# Editing a minibinder against the ribonuclease P protein

The binder covered an exposed strand of the target, the helix beside it and the region near the N terminus, a surface rich in arginine with small hydrophobic patches between the charges. The target was the protein component of ribonuclease P from Mycobacteriales, and the binder was a 70-residue minibinder.

Target sequence: MLPEQHRLHRTSEFQNAVRRGRRTGRHDVVVHLYARDDTTSLESPIGARFGLVVSKAVGPAVTRHRVARRLRHICSSVLPVVSKDVDVVLRALPGAAVATSSDLERQVVSSLRRLGALPAMNSSPPVPSESNAASARSVTG

Starting binder: NVEEEYEGDFAQLKLEGVTEKFLLRLEKLEDENGIDMEYVDEDDEKGIIWIRMSRKDAEKVIELAKKYLQ

Here is the predicted structure of the unmutated complex.
């Protein structure tokens, strides 16, 4: 369901989102958000890209595959409303193994909203104060 | 099919033709060898997974994939 252009696979870009992005955690998932700079090429914006991290802490390989599938579907559902030109990494925590799909979705949506990647009331641009701009408040890396 | 990408001490593999039976074989390989794998992405309709592990562990996973995946 998620188109190739919205998948984050390149290792360097993945690591950049994790190391330089802002993050917030919920009980079963951590969300990393990195706002890409205008240093990208002149081509039109790619839009949001999503990557996953589902490690052995979540459980056996079959369980990890199931959790990854659920998180990918959540990425597809939020793609139309998420800020453009962001790289998002979803990291599953051990509790994700037993969380329902709706629990995970609620946590992902809540995290994206807190990070300023979703409109709070379907309004215009995200609240700039704690924004992805990585000012003095954001993670110093 | 197996596509490989290496970065420092890590490998990322794209495995195609993955079935539930293969996932069980992968789990057994992990347990028997103490391998830690992370899922980075998946496409269930196409039977594709993207997994990441220590570079030293990748050879065993590649061997398994070449034996059981087409």
């Amino acid at each position: 369901m998620l188109p190739e252009q919205h998948r984050l696979h390149r290792t360097s870009e993945f690591q950049n989102a994790v190391r330089r992005g802002r993050r917030t955690g919920r009980h079963d998932v951590v969300v990393h958000l990195y706002a890409r700079d205008d240093t990208t090429s002149l081509e039109s914006p790619i839009g949001a890209r999503f990557g996953l991290v589902v490690s052995k802490a979540v459980g056996p390989a079959v369980t990890r595959h199931r959790v990854a599938r659920r998180l990918r579907h959540i990425c597809s559902s939020v793609l139309p409303v998420v800020s453009k030109d962001v790289d998002v990494v979803l990291r599953a925590l051990p509790g994700a193994a037993v969380a329902t799909s709706s629990d995970l979705e609620r946590q992902v949506v809540s995290s994206l909203r807190r990070l300023g990647a979703l409109p709070a009331m379907n309004s215009s641009p995200p609240v700039p104060s704690e924004s992805n701009a990585a000012s003095a408040r954001s993670v110093t890396g | 099919n197996v596509e490989e990408e290496y970065e420092g001490d890590f490998a990322q593999l794209k495995l195609e033709g993955v079935t539930e039976k293969f996932l069980l074989r992968l789990e057994k390989l992990e347990d028997e060898n103490g391998i830690d794998m992370e899922y980075v992405d998946e496409d269930d309709e196409k039977g594709i997974i993207w997994i990441r592990m220590s570079r030293k562990d990748a050879e065993k996973v590649i061997e398994l994939a070449k034996k059981y995946l087409q």

Every structure and binding outcome described here came from computation, not from experiment. In the starting model, the binder's third strand paired with the target strand at Leu52 and Val54, while its first helix lay against target Pro60, Val62 and His65. Each mutant was made from, and compared with, the best design up to that point, called the parent.

## E7H

Variant E7H was predicted to bind about as well as the parent. Glu7, on the binder's first strand, rested against target Thr11, and histidine did the same, suggesting that this contact did not need a negative charge. The edit was not kept.

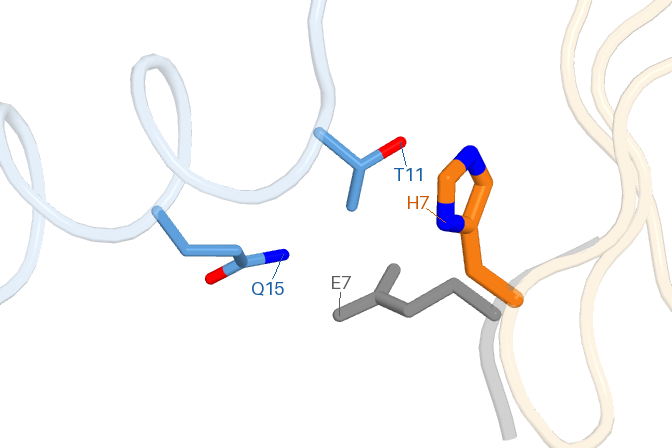
E7H beside target Thr11 and Gln15, with the old side chain in gray, the new one in orange and target residues in blue. The close-ups each come from a single predicted structure, whose polar contacts are dashed; the text counts only contacts that most of the models share.

## D36E

The D36E mutant showed essentially unchanged predicted binding. Asp36, in a binder loop, had formed a salt bridge with target Lys56. The longer glutamate made no lasting contact, and the backbone of binder Ile35 lost its hydrogen bond to that lysine. Binder Asp31 picked up a salt bridge to Lys56, which may have offset the losses. The parent stayed as it was.

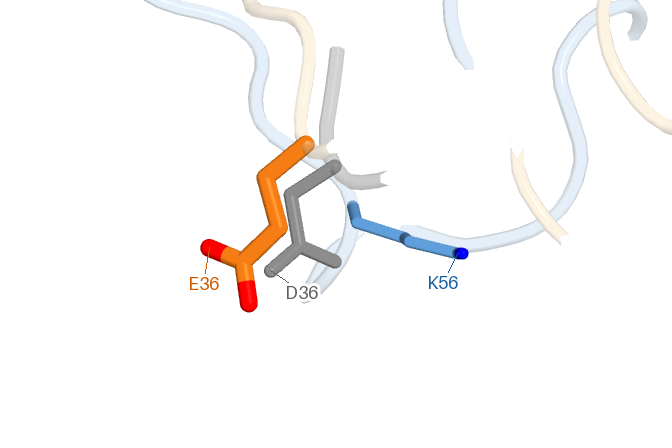
D36E shown with target Lys56.

## L23Q and Y39R

L23Q with Y39R likely made the binder looser than the parent. Leu23, on the binder's first helix, had leaned on target His65. Tyr39, on its third strand, had paired backbones with target Val54, hydrogen-bonded to the Ala61 backbone and lain against Arg64 and His65. The mutant could not be placed reliably and was dropped. An arginine beside target Arg64 might have been repelled, but the effects of the two edits could not be separated.

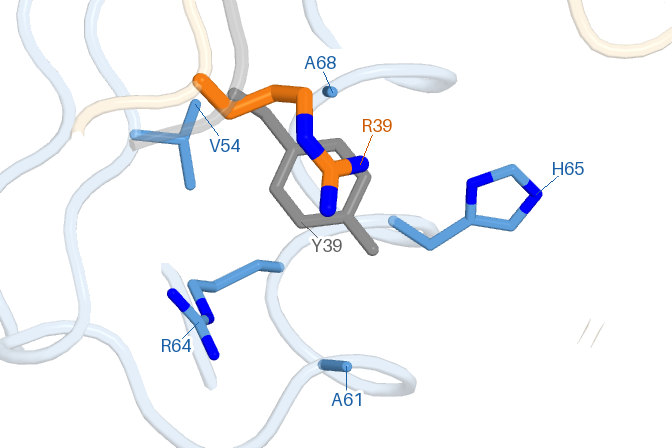
Y39R among target Val54, Ala61, Arg64, His65 and Ala68.

## E7L and Y39G

The mutant carrying E7L and Y39G behaved as a compromised binder in the predictions. It had no dependable bound model, so whether leucine preserved the contact with target Thr11 was unknown. Glycine removed the ring that had lain against target Arg64 and His65, and it also tends to destabilize strands. That made Y39G a plausible cause, though it was not tested alone. Neither edit was retained.

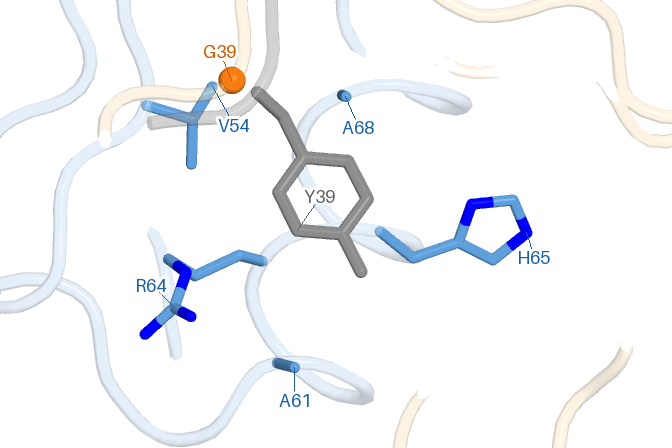
Y39G with target Val54, Ala61, Arg64, His65 and Ala68.

## D43P

The D43P mutant showed poorer predicted binding and was set aside. Asp43, at the end of the binder's third strand, had made a salt bridge with target Arg7. Proline lacks both the charge and a backbone amide hydrogen, so it could have cost the ion pair and distorted the strand. The modelled complex was too uncertain to check either idea.

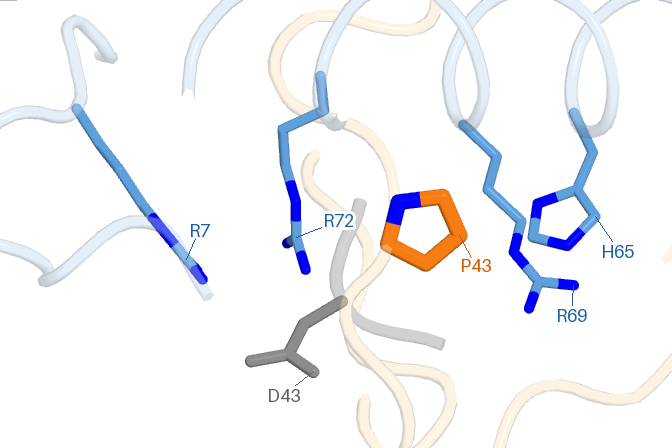
D43P near target Arg7, His65, Arg69 and Arg72.

## E30Q

E30Q was predicted to make the binder looser than the parent. Glu30, on the binder's first helix, had formed a salt bridge with target Arg64, which glutamine reduced to a hydrogen bond. The hydrogen bonds from binder Ile35 to target Lys56 and from binder Asp41 to target His9 also disappeared. Since glutamine is close to glutamate in size, the charge probably mattered. Glu30 was kept.

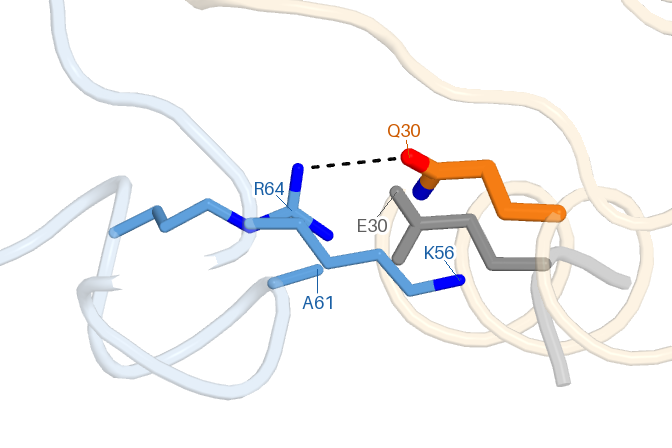
E30Q beside target Lys56, Ala61 and Arg64.

## E7H and E42Y

The mutant combining E7H and E42Y was computed to be a compromised binder. Glu42, on the binder's third strand, had made a salt bridge with target Arg72, touched Ala68 and Arg69, and hydrogen-bonded through its backbone to Arg7 and Arg72. The mutant gave no trustworthy complex and was discarded. Because E7H alone had been neutral, the likelier cause was the exchange of an acid for a bulky ring among these arginines.

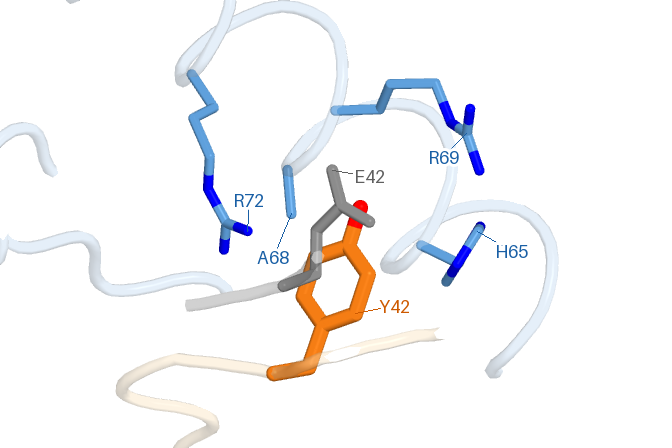
E42Y with target His65, Ala68, Arg69 and Arg72.

## E42W

The E42W mutant showed poorer binding in the model. Tryptophan lay against target Arg64, His65 and Ala68 and hydrogen-bonded to His65, but the salt bridge to Arg72 and the backbone bond to Arg7 were gone.

Elsewhere, binder Glu7, Tyr39 and Asp44 gained contacts with target Ser12, Val54 and His65, respectively. Binder Leu23 and Leu24 lost touch with target His65 and Val62, and binder Met37 lost its backbone bond to target Arg64. The large ring appeared to fit only at the expense of the helix packing, and the edit was rejected.

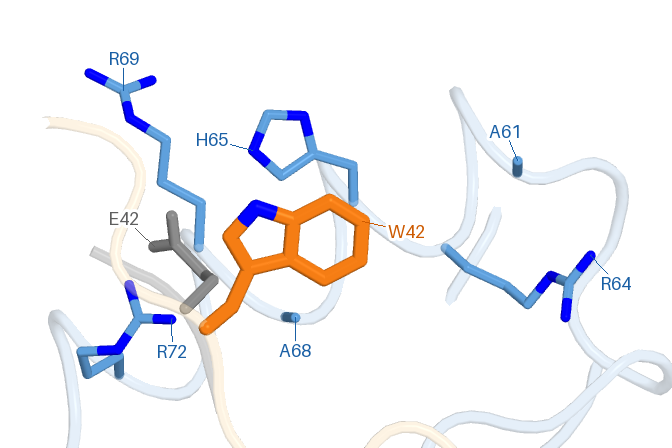
E42W among target Ala61, Arg64, His65, Ala68, Arg69 and Arg72.

## Y39F

Y39F was predicted to make the binder far tighter than the parent. Phenylalanine preserved the backbone pairing with target Val54 and the packing against Arg64 and His65. Where tyrosine had hydrogen-bonded to the backbone of target Ala61, the plain ring now packed against that residue.

Only a hydroxyl had been removed. Burying a polar group means stripping away its water, and the hydrogen bond may not have repaid that cost at this site. The Y39F mutant became the parent.

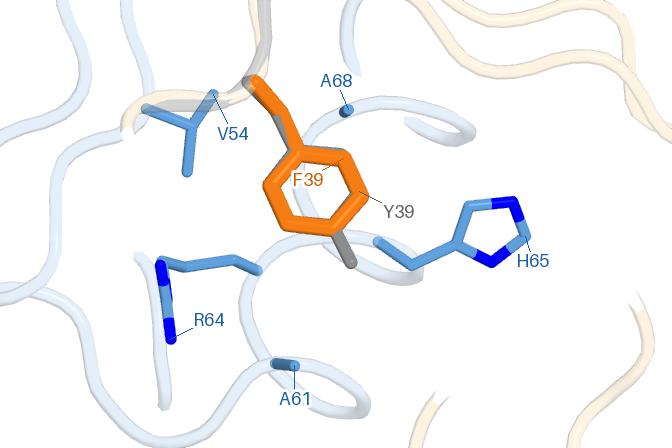
Y39F beside target Val54, Ala61, Arg64, His65 and Ala68.

## M37I and V40I

The mutant with M37I and V40I behaved as a severely compromised binder in the predictions. Met37, in the loop before the binder's third strand, had hydrogen-bonded through its backbone to target Arg64. Val40, within that strand, had touched target Phe14 and paired backbones with Leu52. With no reliable placement of the mutant, contacts could not show which edit was responsible. The parent was unchanged.

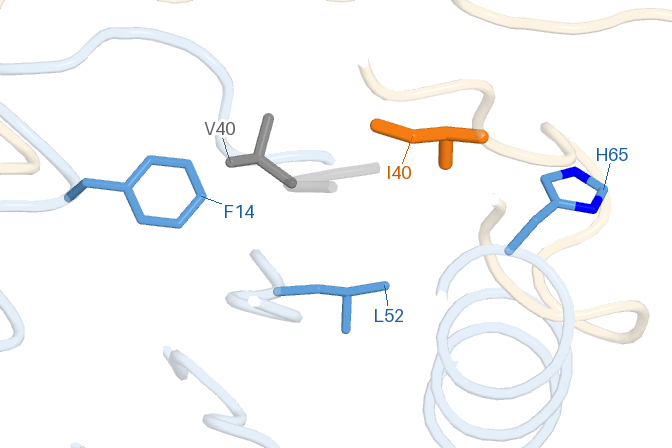
V40I laid onto the parent's pose, with target Phe14, Leu52 and His65.

## E5H and I49T

The mutant pairing E5H with I49T showed much poorer predicted binding. Glu5, on the binder's first strand, had only grazed target Arg10, and Ile49, on its fourth, had scarcely reached target His65. Such marginal contacts did not explain the loss, and the mutant's position on the target was unresolved. Weaker charge attraction or a disturbed binder core were both possible. Neither edit was carried forward.

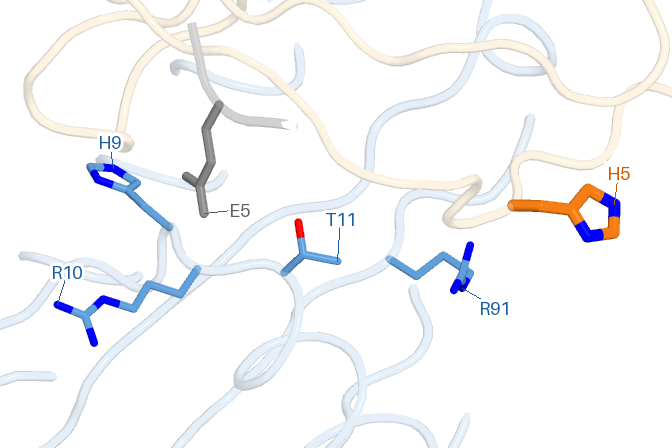
E5H laid onto the parent's pose, with target His9, Arg10, Thr11 and Arg91.

## M37I

M37I alone was predicted to make the binder far looser than the parent, so it was sufficient to cause a large loss without V40I. No convincing complex emerged. Binder Met37 had bonded to target Arg64 through its backbone, which isoleucine could also do in principle, so the old contact offered no explanation. This parent kept its methionine.

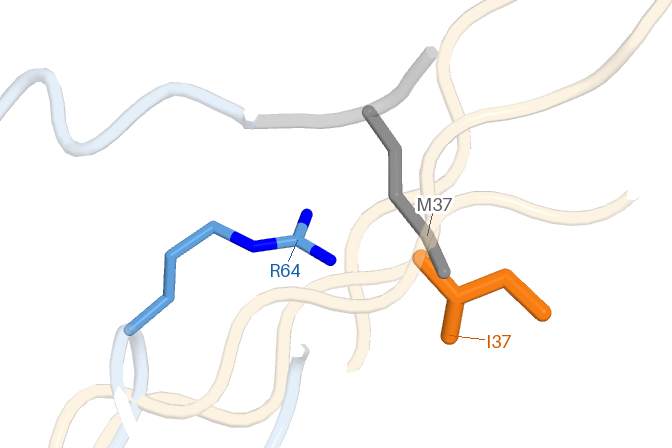
M37I laid onto the parent's pose, with target Arg64.

## E38R and R52P

The mutant carrying E38R and R52P was modelled as a compromised binder. On the binder's third strand, Arg38 lay against target Val53 and Ser55 as glutamate had. On its fourth, Arg52 had brushed target Thr11 and Gln15, whereas proline brushed only Thr11.

Binder Leu23 gained contact with target Ala61, and binder Asp36 engaged target Lys56 further, but binder Glu7 and Leu24 came away from target Thr11 and Val62. Either a positive charge facing a basic surface or a proline within a strand could have done the harm. Both edits were dropped.

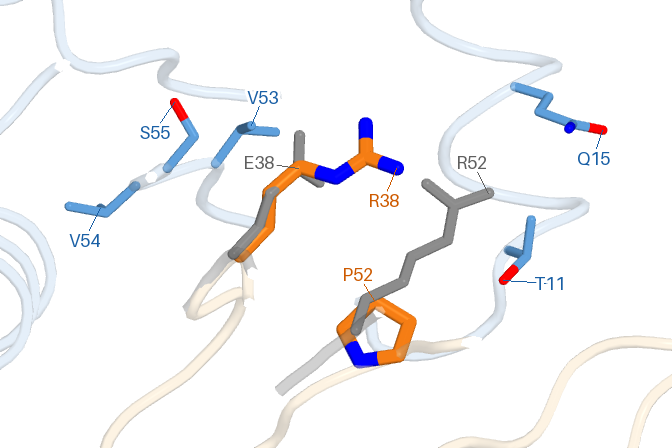
E38R and R52P with target Thr11, Gln15, Val53, Val54 and Ser55.

## E20Y and F39G

The mutant with E20Y and F39G showed far poorer computed binding. Glu20, on the binder's first helix, had made only glancing contact with target Val62, while binder Phe39 had nestled against target Ala61, Arg64 and His65. Loss of the ring was the more plausible cause, although the edits were not separated and the bound arrangement was uncertain. The parent was retained.

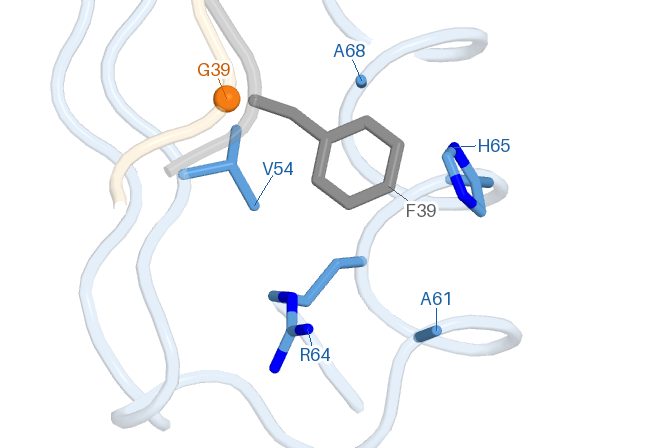
F39G among target Val54, Ala61, Arg64, His65 and Ala68.

## F10Y and V40I

F10Y with V40I was predicted to make the binder tighter than the parent. Position 10, on the binder's second strand, had no persistent target contact with either side chain. Binder Ile40 kept valine's packing against target Phe14 and its backbone pairing with Leu52.

The extra carbon of isoleucine may have filled the space by Phe14 more fully, but the unchanged contacts did not account for the gain or assign it to either edit. Both were carried forward, joining Y39F in the new parent.

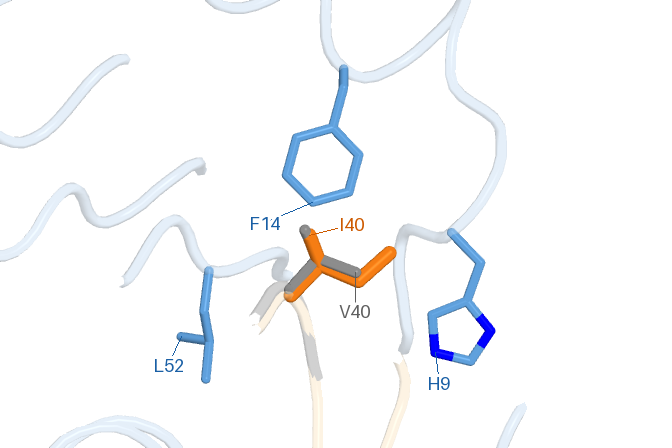
V40I beside target His9, Phe14 and Leu52.

## M37I on the parent carrying F10Y, Y39F and V40I

Variant M37I behaved as an improved binder in the predictions and became the parent. Binder Ile37 kept the backbone hydrogen bond to target Arg64, while a salt bridge between binder Asp31 and target Lys56 was lost. These contacts did not explain the improvement.

The same edit had fared very badly before, both alone and with V40I. This mutant differed from that earlier pair only by F10Y, so binder Tyr10 made the difference when both isoleucines were present, perhaps by altering how the binder packed internally.

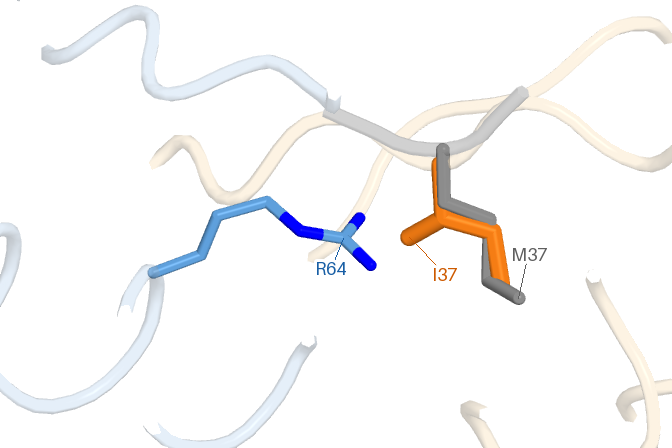
M37I shown with target Arg64.

## Q12I and E27D

The mutant combining Q12I and E27D showed much poorer predicted binding. In the parent, Gln12 on the binder's second strand hydrogen-bonded to target Thr11, and Glu27 on its first helix rested on target Pro60. An isoleucine side chain cannot make that bond, and aspartate may have been too short to reach the proline. The mutant could not be positioned with confidence, leaving either edit a possible cause. Neither was kept.

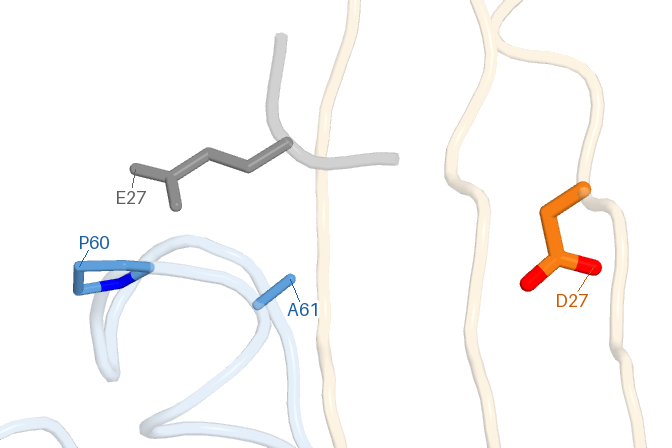
E27D laid onto the parent's pose, with target Pro60 and Ala61.

## D44W

D44W was expected from the model to leave the binder looser than the parent. Asp44, in the loop after the binder's third strand, had touched target Arg69 and formed a salt bridge with it. Tryptophan lay against His65 and Arg69 but could not pair with the charge. Binder Asp31 regained its salt bridge to target Lys56, and binder Arg52 lost contact with target Thr11. The added packing apparently did not make up for the acid, and the edit was rejected.

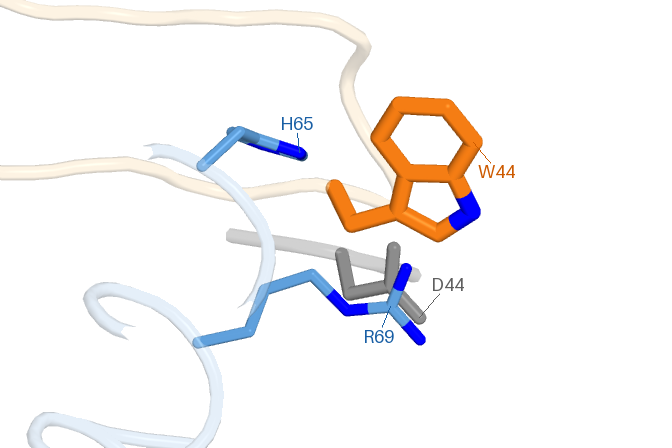
D44W beside target His65 and Arg69.

## The best design: F10Y, M37I, Y39F and V40I

Final binder: NVEEEYEGDYAQLKLEGVTEKFLLRLEKLEDENGIDIEFIDEDDEKGIIWIRMSRKDAEKVIELAKKYLQ

This design was predicted to bind far better than the starting one, and its interface was modelled with confidence. Binder Phe39 and Ile40 sat at the center of the strand pairing, and binder Tyr10 now touched target Thr11.

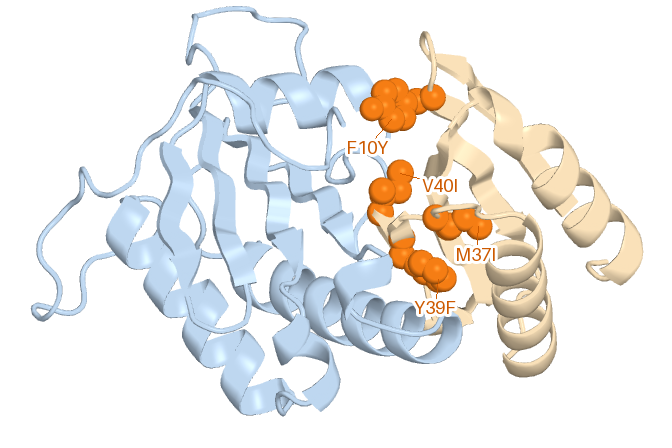
The whole final complex, with the target in pale blue, the binder in pale orange and the side chains that differ from the start as orange spheres.

## What this target wants from a binder

The predictions favored a binder strand that paired with target Leu52 and Val54 and carried hydrophobic side chains at its center. The clearest preference was for phenylalanine over tyrosine at binder position 39, against target Ala61, Arg64 and His65. Isoleucine at 40, facing target Phe14, was favored together with Tyr10, and Ile37 helped only once both were present. Binder Leu23 and Leu24 supplied further nonpolar packing around target Val62 and His65.

Around this center, the predictions favored acids facing the target's arginines: binder Glu30 by Arg64, Asp41 and Asp43 by Arg7, Asp41 and Glu42 by Arg72, and Asp44 by Arg69. Histidine at binder position 7 and glutamate at 36 were tolerated without benefit.

The predictions disfavored neutralizing binder Glu30, putting large aromatics at 42 or 44, and placing proline at 43. Every mutant lacking a ring at 39 also fared worse, though each carried a second edit.